# Substitutions in a helical minibinder against acylphosphatase

A tryptophan projects from a helix of the target, an acylphosphatase from unclassified Elusimicrobiota, with charged side chains around it and a second tryptophan on a nearby loop. A 64-residue minibinder was modelled against this surface. All structures were computed, and the changes in binding came from a model's assessment of those predicted interfaces, not from measurement.

Target sequence: MRLSFRISGRVQGVGYRWFVKEAAAKHAVAGWVRNALDGAVEGEAQGGVPALDSFLKEIKSGHPWAEVQEAETQEMLDSQTAEKDFHIKPTA

Starting binder: MFTLESLRRMQESFRRAIREWRADAARESDPAAARETGRDLLAYILSQIAAMAESLRRQRREQQ

Predicted structure:
Amino acid sequence: MRLSFRISGRVQGVGYRWFVKEAAAKHAVAGWVRNALDGAVEGEAQGGVPALDSFLKEIKSGHPWAEVQEAETQEMLDSQTAEKDFHIKPTA
Amino acid sequence: MFTLESLRRMQESFRRAIREWRADAARESDPAAARETGRDLLAYILSQIAAMAESLRRQRREQQ
């Protein structure tokens, strides 16, 4: 299963992208994350459903300095490429 | 919660992140981009240390 996610709130400038990357490694989730120009953090995550659930739960509430106000997720159809790792991508 | 296991996991997380940032920075042609990701990494490390320190302080109060 592959999801797109978009996290709004005070989530830039606090080490959130590295936190997300480490949470992905912890839960065996592949994909990517980046800062968006509007202040949100966005990305894609791929893994088993239980792993993705655990990953999303951690990134919504586990960072001590981030304030997540909204988290949007959407299942991605027809995603066949599986990254083996999780990467931080340049700000877009 | 502070445990020796959680401390070891945090140390492993920091070592892995620093190694990856150094590799990315060595490949990066824009020094400002490398500094930006380095500041984000520093903020991550400090946030985790702060959380562990607070957990330890709470634990010590409960033991009194």

In the starting complex, binder residues A17 and W21 on helix 1, and D40, L41 and Y44 on helix 2, surrounded target W18. Binder R16, E20 and E36 formed salt bridges with target E22, K21 and R17, respectively, while binder L46, S47 and A50 lay against target W65. Each design was built on, and compared with, the best sequence so far, called the template. All substitutions were in the binder.

## 1. E20L + S47Q

This pair was strongly disfavored by the calculation, and no reliable binding pose emerged. In the template, E20 on helix 1 paired with target K21, and S47 on helix 2 rested against target W65. Removing the charge or enlarging the serine could each have been responsible.

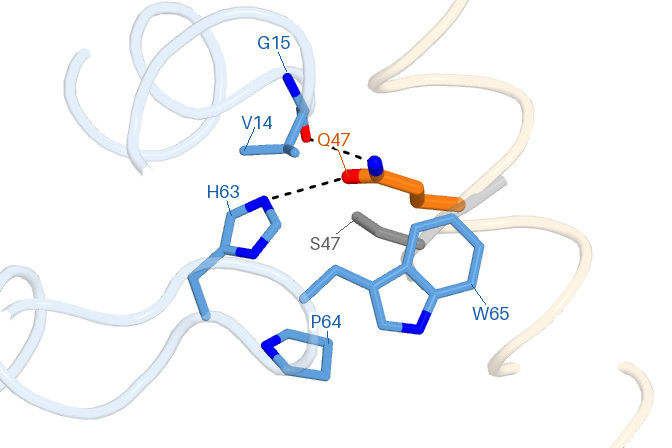
S47Q near target V14, G15, H63, P64 and W65, with the old side chain in gray, the new one in orange and target residues in blue. The close-ups each come from a single predicted structure, whose polar contacts are dashed; only those that persist from model to model count as bonds in the text.

## 2. A17H

Predicted affinity was higher with A17H, which became the template. The alanine on helix 1 had touched only target W18. Histidine kept that contact and also reached target E22, packing against it and forming a hydrogen bond, while binder Y44 lost its contact with E22. The larger side chain probably filled space that alanine had left open.

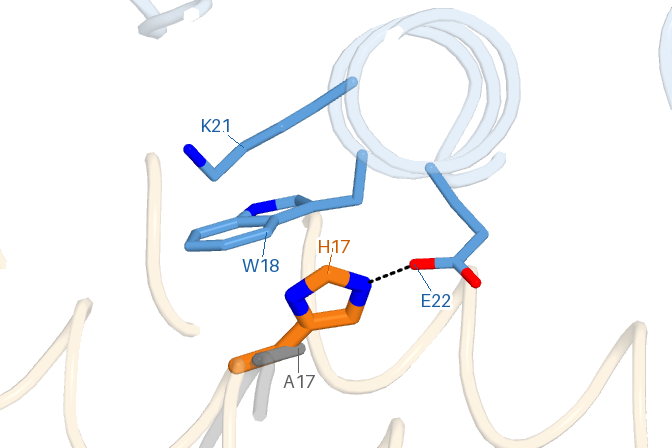
A17H with target W18, K21 and E22.

## 3. R16Y + S47M

The R16Y + S47M design was less likely to bind, by the model. Methionine extended the packing at position 47 from target W65 to H63 and P64, and binder E36 gained a hydrogen bond to target N35. However, tyrosine made no lasting contact in place of the salt bridge between R16 and target E22. That loss may have outweighed the added packing, although neither substitution was tested alone.

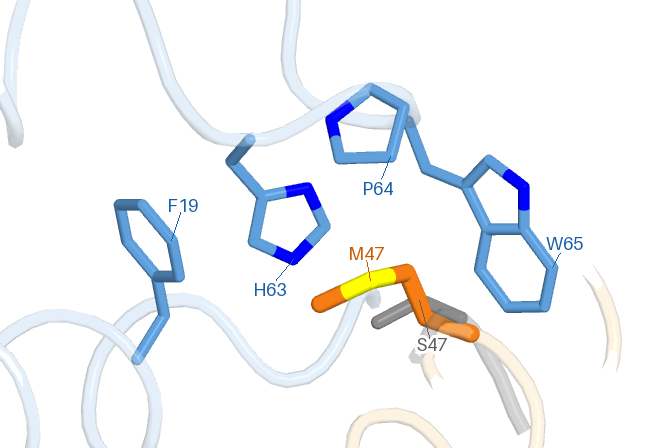
S47M with target F19, H63, P64 and W65.

## 4. T37D + A53L

Together, T37D and A53L were predicted to be deleterious. On helix 2, position 37 exchanged its backbone hydrogen bond to target W18 for a salt bridge with target R17. Binder E36 lost its own bridge to that arginine, and binder D40 stopped packing against it, though D40 gained a hydrogen bond to the backbone of target V14. Neither residue at position 53 engaged the target.

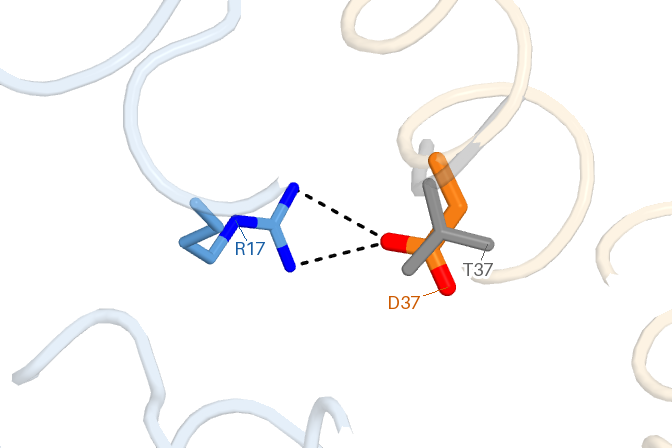
T37D beside target R17.

## 5. T37D + Q48R

Combining T37D with Q48R gave a much lower predicted affinity. Here the aspartate bridged to target R17 and retained the backbone hydrogen bond to target W18. Q48, farther along helix 2, had grazed target F19 and P64, whereas arginine made no consistent contact. These modest differences did not explain so large a decline.

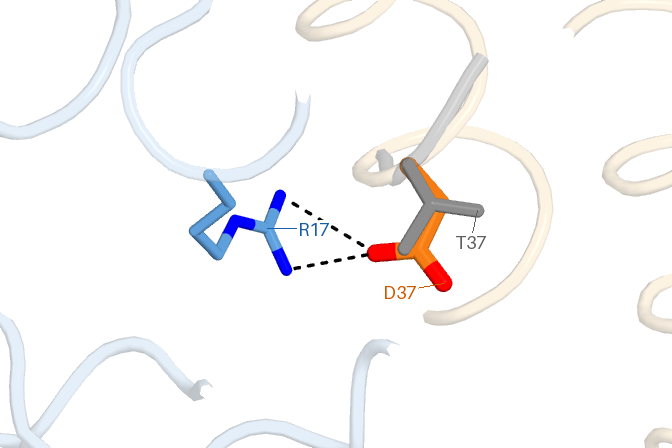
T37D and target R17 in the design that also carried Q48R.

## 6. T37D

On its own, T37D was disfavored by the calculation. The backbone hydrogen bond to target W18 survived, and the aspartate again paired with target R17, while binder E36 lost that pairing. With E36 and D40 already serving this arginine, another carboxylate probably added little except a crowding of negative charge.

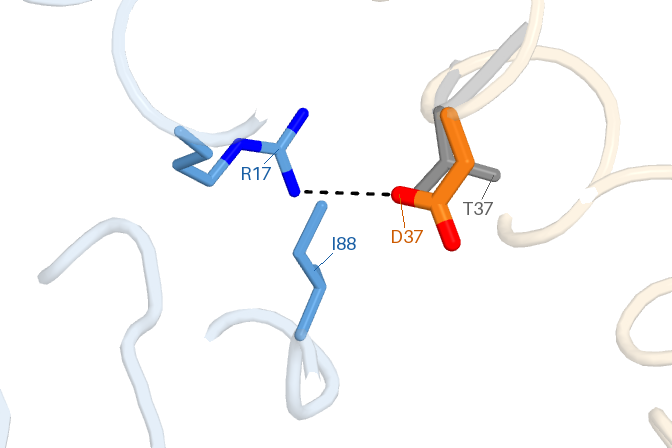
T37D with target R17 and I88.

## 7. W21D + L46M

W21D + L46M left the binder far less likely to bind, by the model, and its position on the target was uncertain. In the template, binder W21 lay against target W18 and binder L46 against target W65. Methionine preserves hydrophobic character, so replacing a large aromatic ring with a small charged group was the likelier cause, though the two were not separated.

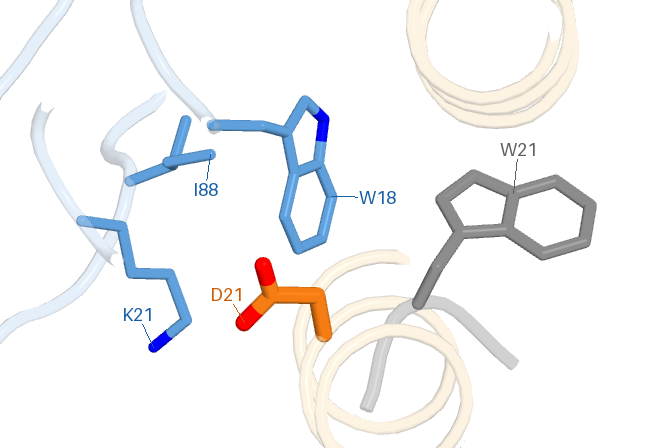
W21D, with the variant laid onto the earlier design's pose, near target W18, K21 and I88.

## 8. L7A

L7A was predicted to be neutral and was not retained. Neither leucine nor alanine at this early position in helix 1 made a persistent contact with the target, which was consistent with the lack of effect.

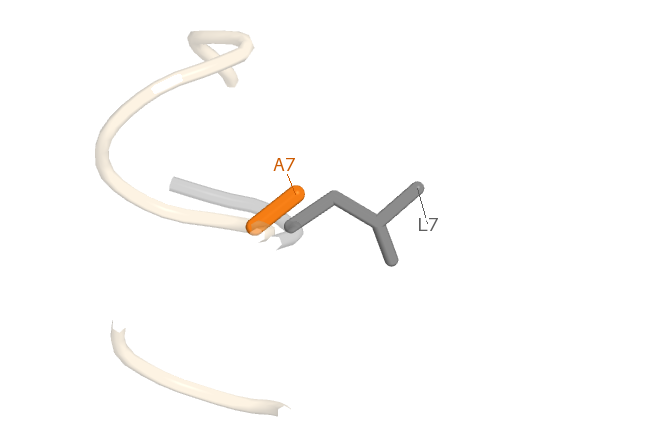
L7A, with no target residue close enough to be drawn.

## 9. H17L + D24A

The calculation favored H17L + D24A, and both substitutions entered the template. Leucine packed against target W18 and E22 as histidine had, but without the hydrogen bond, and binder Y44 regained its contact with E22. Position 24 stayed out of contact. A nonpolar side chain may have suited the tryptophan better, or alanine may have stabilized helix 1. In either case, the hydrogen bond from position 17 appeared dispensable.

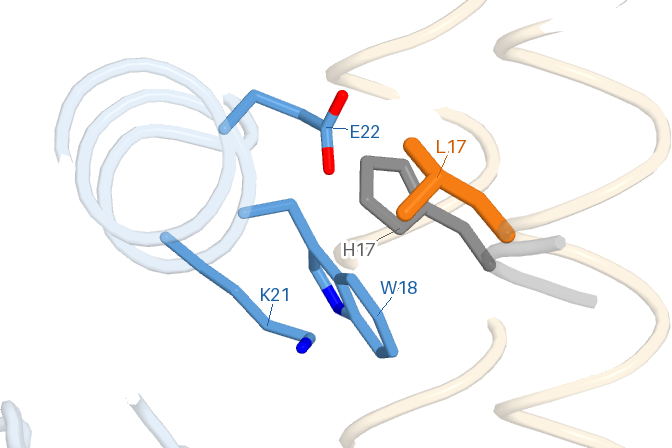
H17L with target W18, K21 and E22.

## 10. Q48R + A53L

Q48R + A53L was predicted to be beneficial and became the new template. The contacts did not explain the gain: neither new side chain on helix 2 steadily touched the target, and binder A50 and A51 lost their packing against target W65 and P64, respectively. Each substitution had earlier appeared with T37D in a disfavored design, so those results had been a poor guide to this combination.

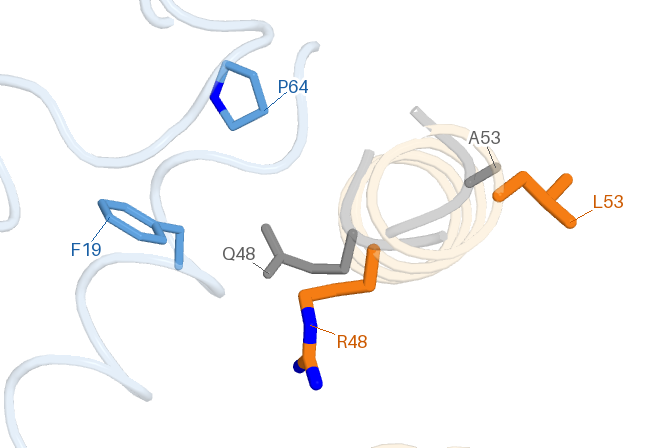
Q48R and A53L with target F19 and P64.

## 11. S13D + L17F

With S13D + L17F, predicted affinity fell sharply, and the model could not place the binder with confidence. In the template, S13 had brushed target E22, and L17 had packed against target W18 and E22. Aspartate may have repelled the glutamate, or phenylalanine may have been too bulky for the space.

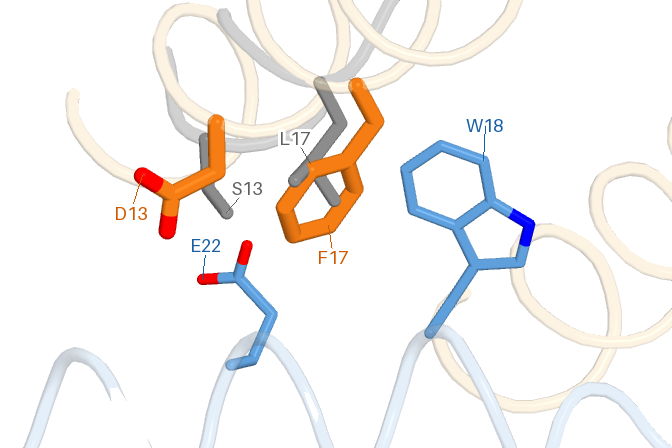
L17F and S13D with target W18 and E22.

## 12. E20L

As a single substitution, E20L lowered predicted affinity. The glutamate had formed a salt bridge with target K21, while also sitting close to the like charge of target E22. Leucine removed both interactions and found no stable contact of its own. Relieving the repulsion was apparently not enough when nothing replaced the bridge.

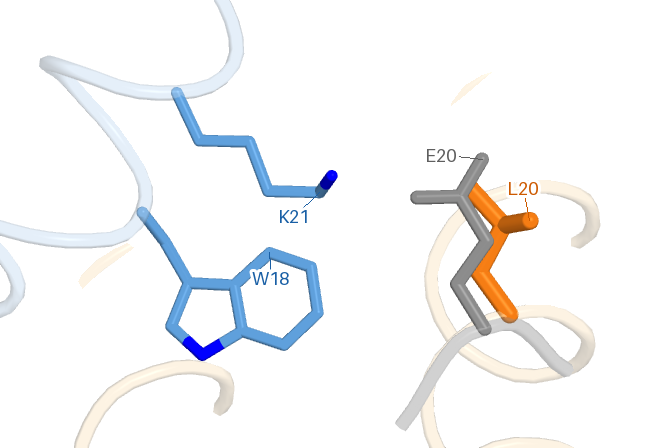
E20L beside target W18 and K21.

## 13. E20Y

E20Y made the binder more likely to bind, by the model, and was carried forward. Tyrosine also gave up the salt bridge, but it packed against target W18 and K21 and hydrogen-bonded to target H87 and the backbone of I88, on a strand. Binder S13 and D40 gained hydrogen bonds to target E22 and the V14 backbone, respectively. A flat ring tipped with a hydroxyl probably supplied the reach and polar contacts that leucine lacked.

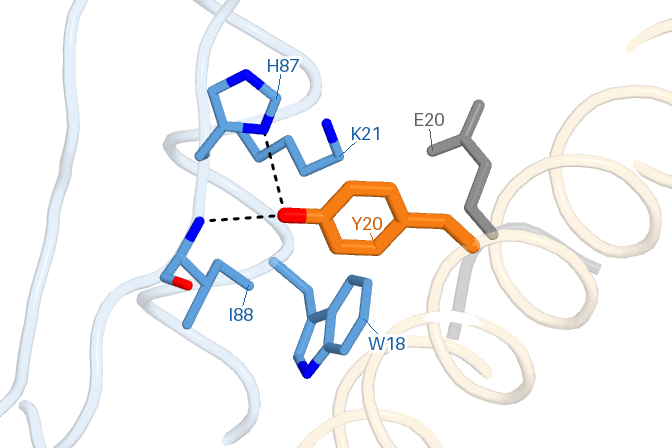
E20Y with target W18, K21, H87 and I88.

## 14. L46I

Predicted affinity was essentially unchanged by L46I, and the template kept its leucine. Both isomers packed against target W65, suggesting that this contact on helix 2 was insensitive to where the side chain branched.

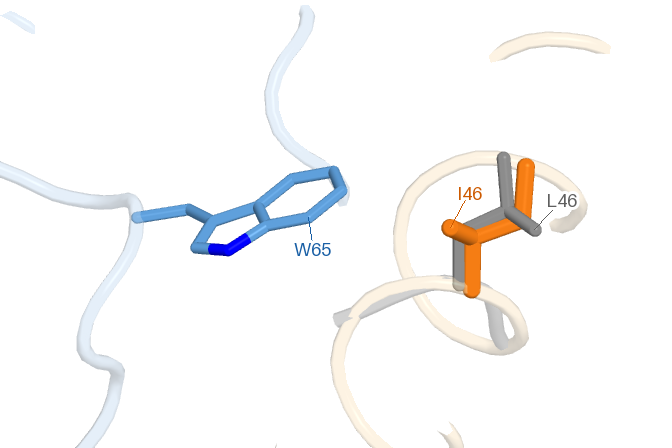
L46I beside target W65.

## 15. E36Q + T37I

E36Q + T37I was predicted to be strongly deleterious. Isoleucine preserved threonine's packing and backbone hydrogen bond with target W18. Glutamine, however, only skimmed target G13 and R17, where glutamate had made a salt bridge, and binder D40 no longer packed against R17. New contacts from binder Y20 and R27 to target I88, and from binder E28 to target P90, did not compensate. The lost charge was a plausible cause, but was not isolated.

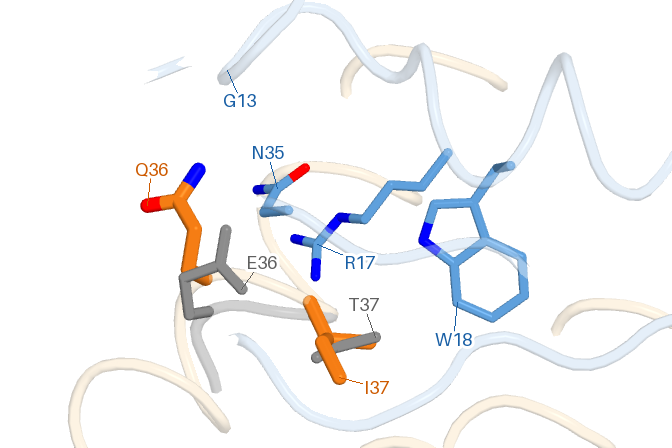
T37I and E36Q with target G13, R17, W18 and N35.

## 16. M1Q + D40A

The calculation heavily disfavored M1Q + D40A. The terminal residue made no steady contact in either form. D40, by contrast, had hydrogen-bonded to the backbone of target V14 and G15, paired with R17, and packed against G15, R17 and W18. Alanine left only glancing contacts. Binder Y20 also lost its bond to target H87, and binder T37 its packing against target W18. Removal of a carboxylate suited to both backbone amides and an arginine most likely drove the decline.

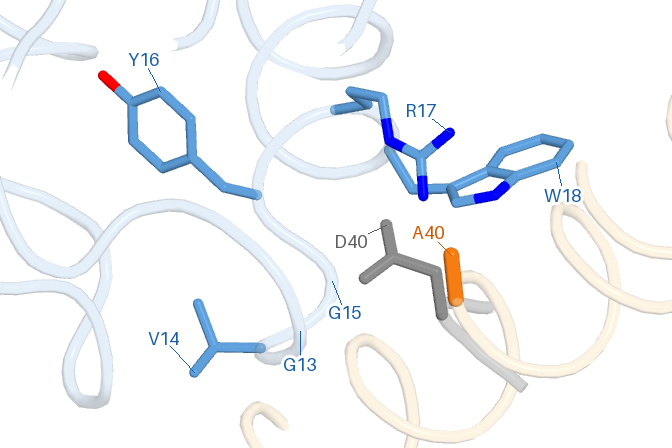
D40A with target G13, V14, G15, Y16, R17 and W18.

## 17. L17Q + Y20V

Predicted affinity was far lower for L17Q + Y20V. Glutamine still touched target W18, and it hydrogen-bonded to target E22 instead of packing against it. Valine retained only the W18 contact, losing those with target K21, H87 and I88. Binder T37 and D40 also lost contacts, while E36 gained a bond to target N35. Shortening position 20 probably contributed, though glutamine's share was unknown.

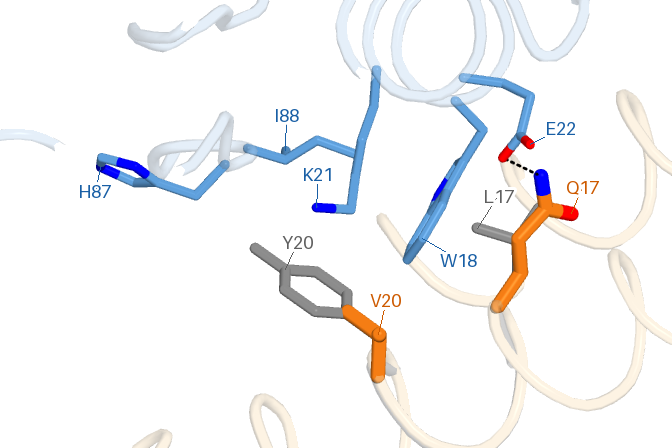
Y20V and L17Q with target W18, K21, E22, H87 and I88.

## 18. Y44H

The Y44H design was much less likely to bind, by the model. Like tyrosine, histidine packed against target G15, W18, F19 and E22. It added a hydrogen bond to E22, and binder R48 gained a salt bridge there. However, binder R16, Y20 and D40 lost their polar links to target E22, H87 and V14, respectively. The smaller, more polar ring may have filled this central site poorly and unsettled the surrounding contacts.

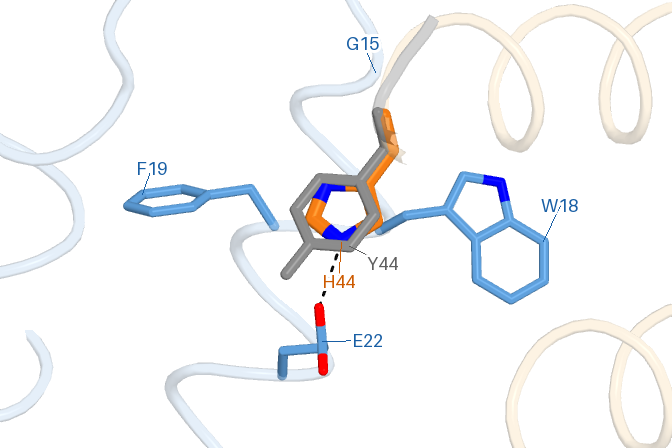
Y44H with target G15, W18, F19 and E22.

## 19. Y20E + S47P

Y20E + S47P caused a large drop in predicted affinity. Glutamate restored the salt bridge to target K21 and the proximity to negatively charged E22, at the expense of tyrosine's packing and hydrogen bonds. Proline still touched target W65, as binder R48 now did, but binder L46 lost that contact, and S13 and D40 lost hydrogen bonds. The reversal of a favorable substitution was probably compounded by proline distorting helix 2.

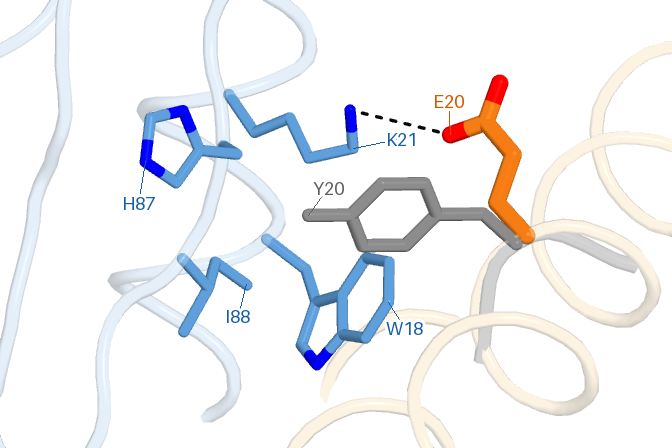
Y20E with target W18, K21, H87 and I88.

## The best design and what the predictions favored

Design 13 was the best overall. It differed from the start by A17L + E20Y + D24A + Q48R + A53L, had a confidently modelled interface, and was far more likely to bind, by the model.

Final binder: MFTLESLRRMQESFRRLIRYWRAAAARESDPAAARETGRDLLAYILSRIAAMLESLRRQRREQQ

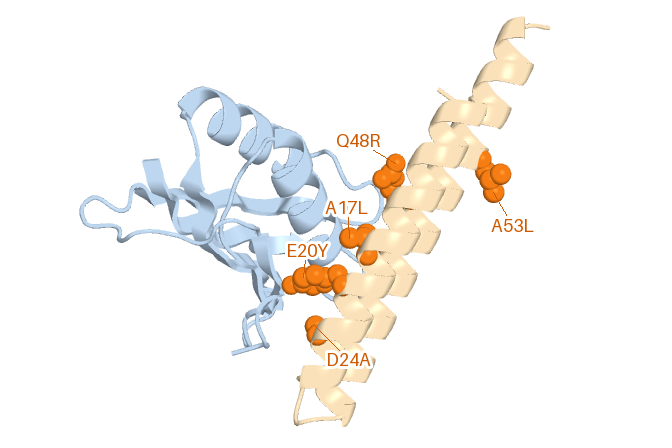
The final complex, with the target in pale blue, the binder in pale orange and side chains that differ from the start as orange spheres.

The predictions favored enclosing target W18 with nonpolar and aromatic side chains, here binder L17, Y20, W21, L41 and Y44. Position 17 benefited from a side chain larger than alanine. Tyrosine was the preferred residue tried at position 20, where it also reached target H87 and I88, and at position 44, where histidine was a poor replacement.

Around this core, the favored designs kept binder D40 against the target V14–G15 backbone and R17, binder E36 paired with target R17, and binder S13 and R16 facing target E22. At target W65, binder position 46 accepted leucine or isoleucine, and position 47 remained serine.

The calculations argued against an additional acid at binder position 37 and against removing the charge at position 20 without supplying new contacts. With less certainty, because the substitutions came in pairs, they also argued against aspartate at 13 or 21, phenylalanine at 17, proline at 47, and loss of the charges at 16, 36 or 40.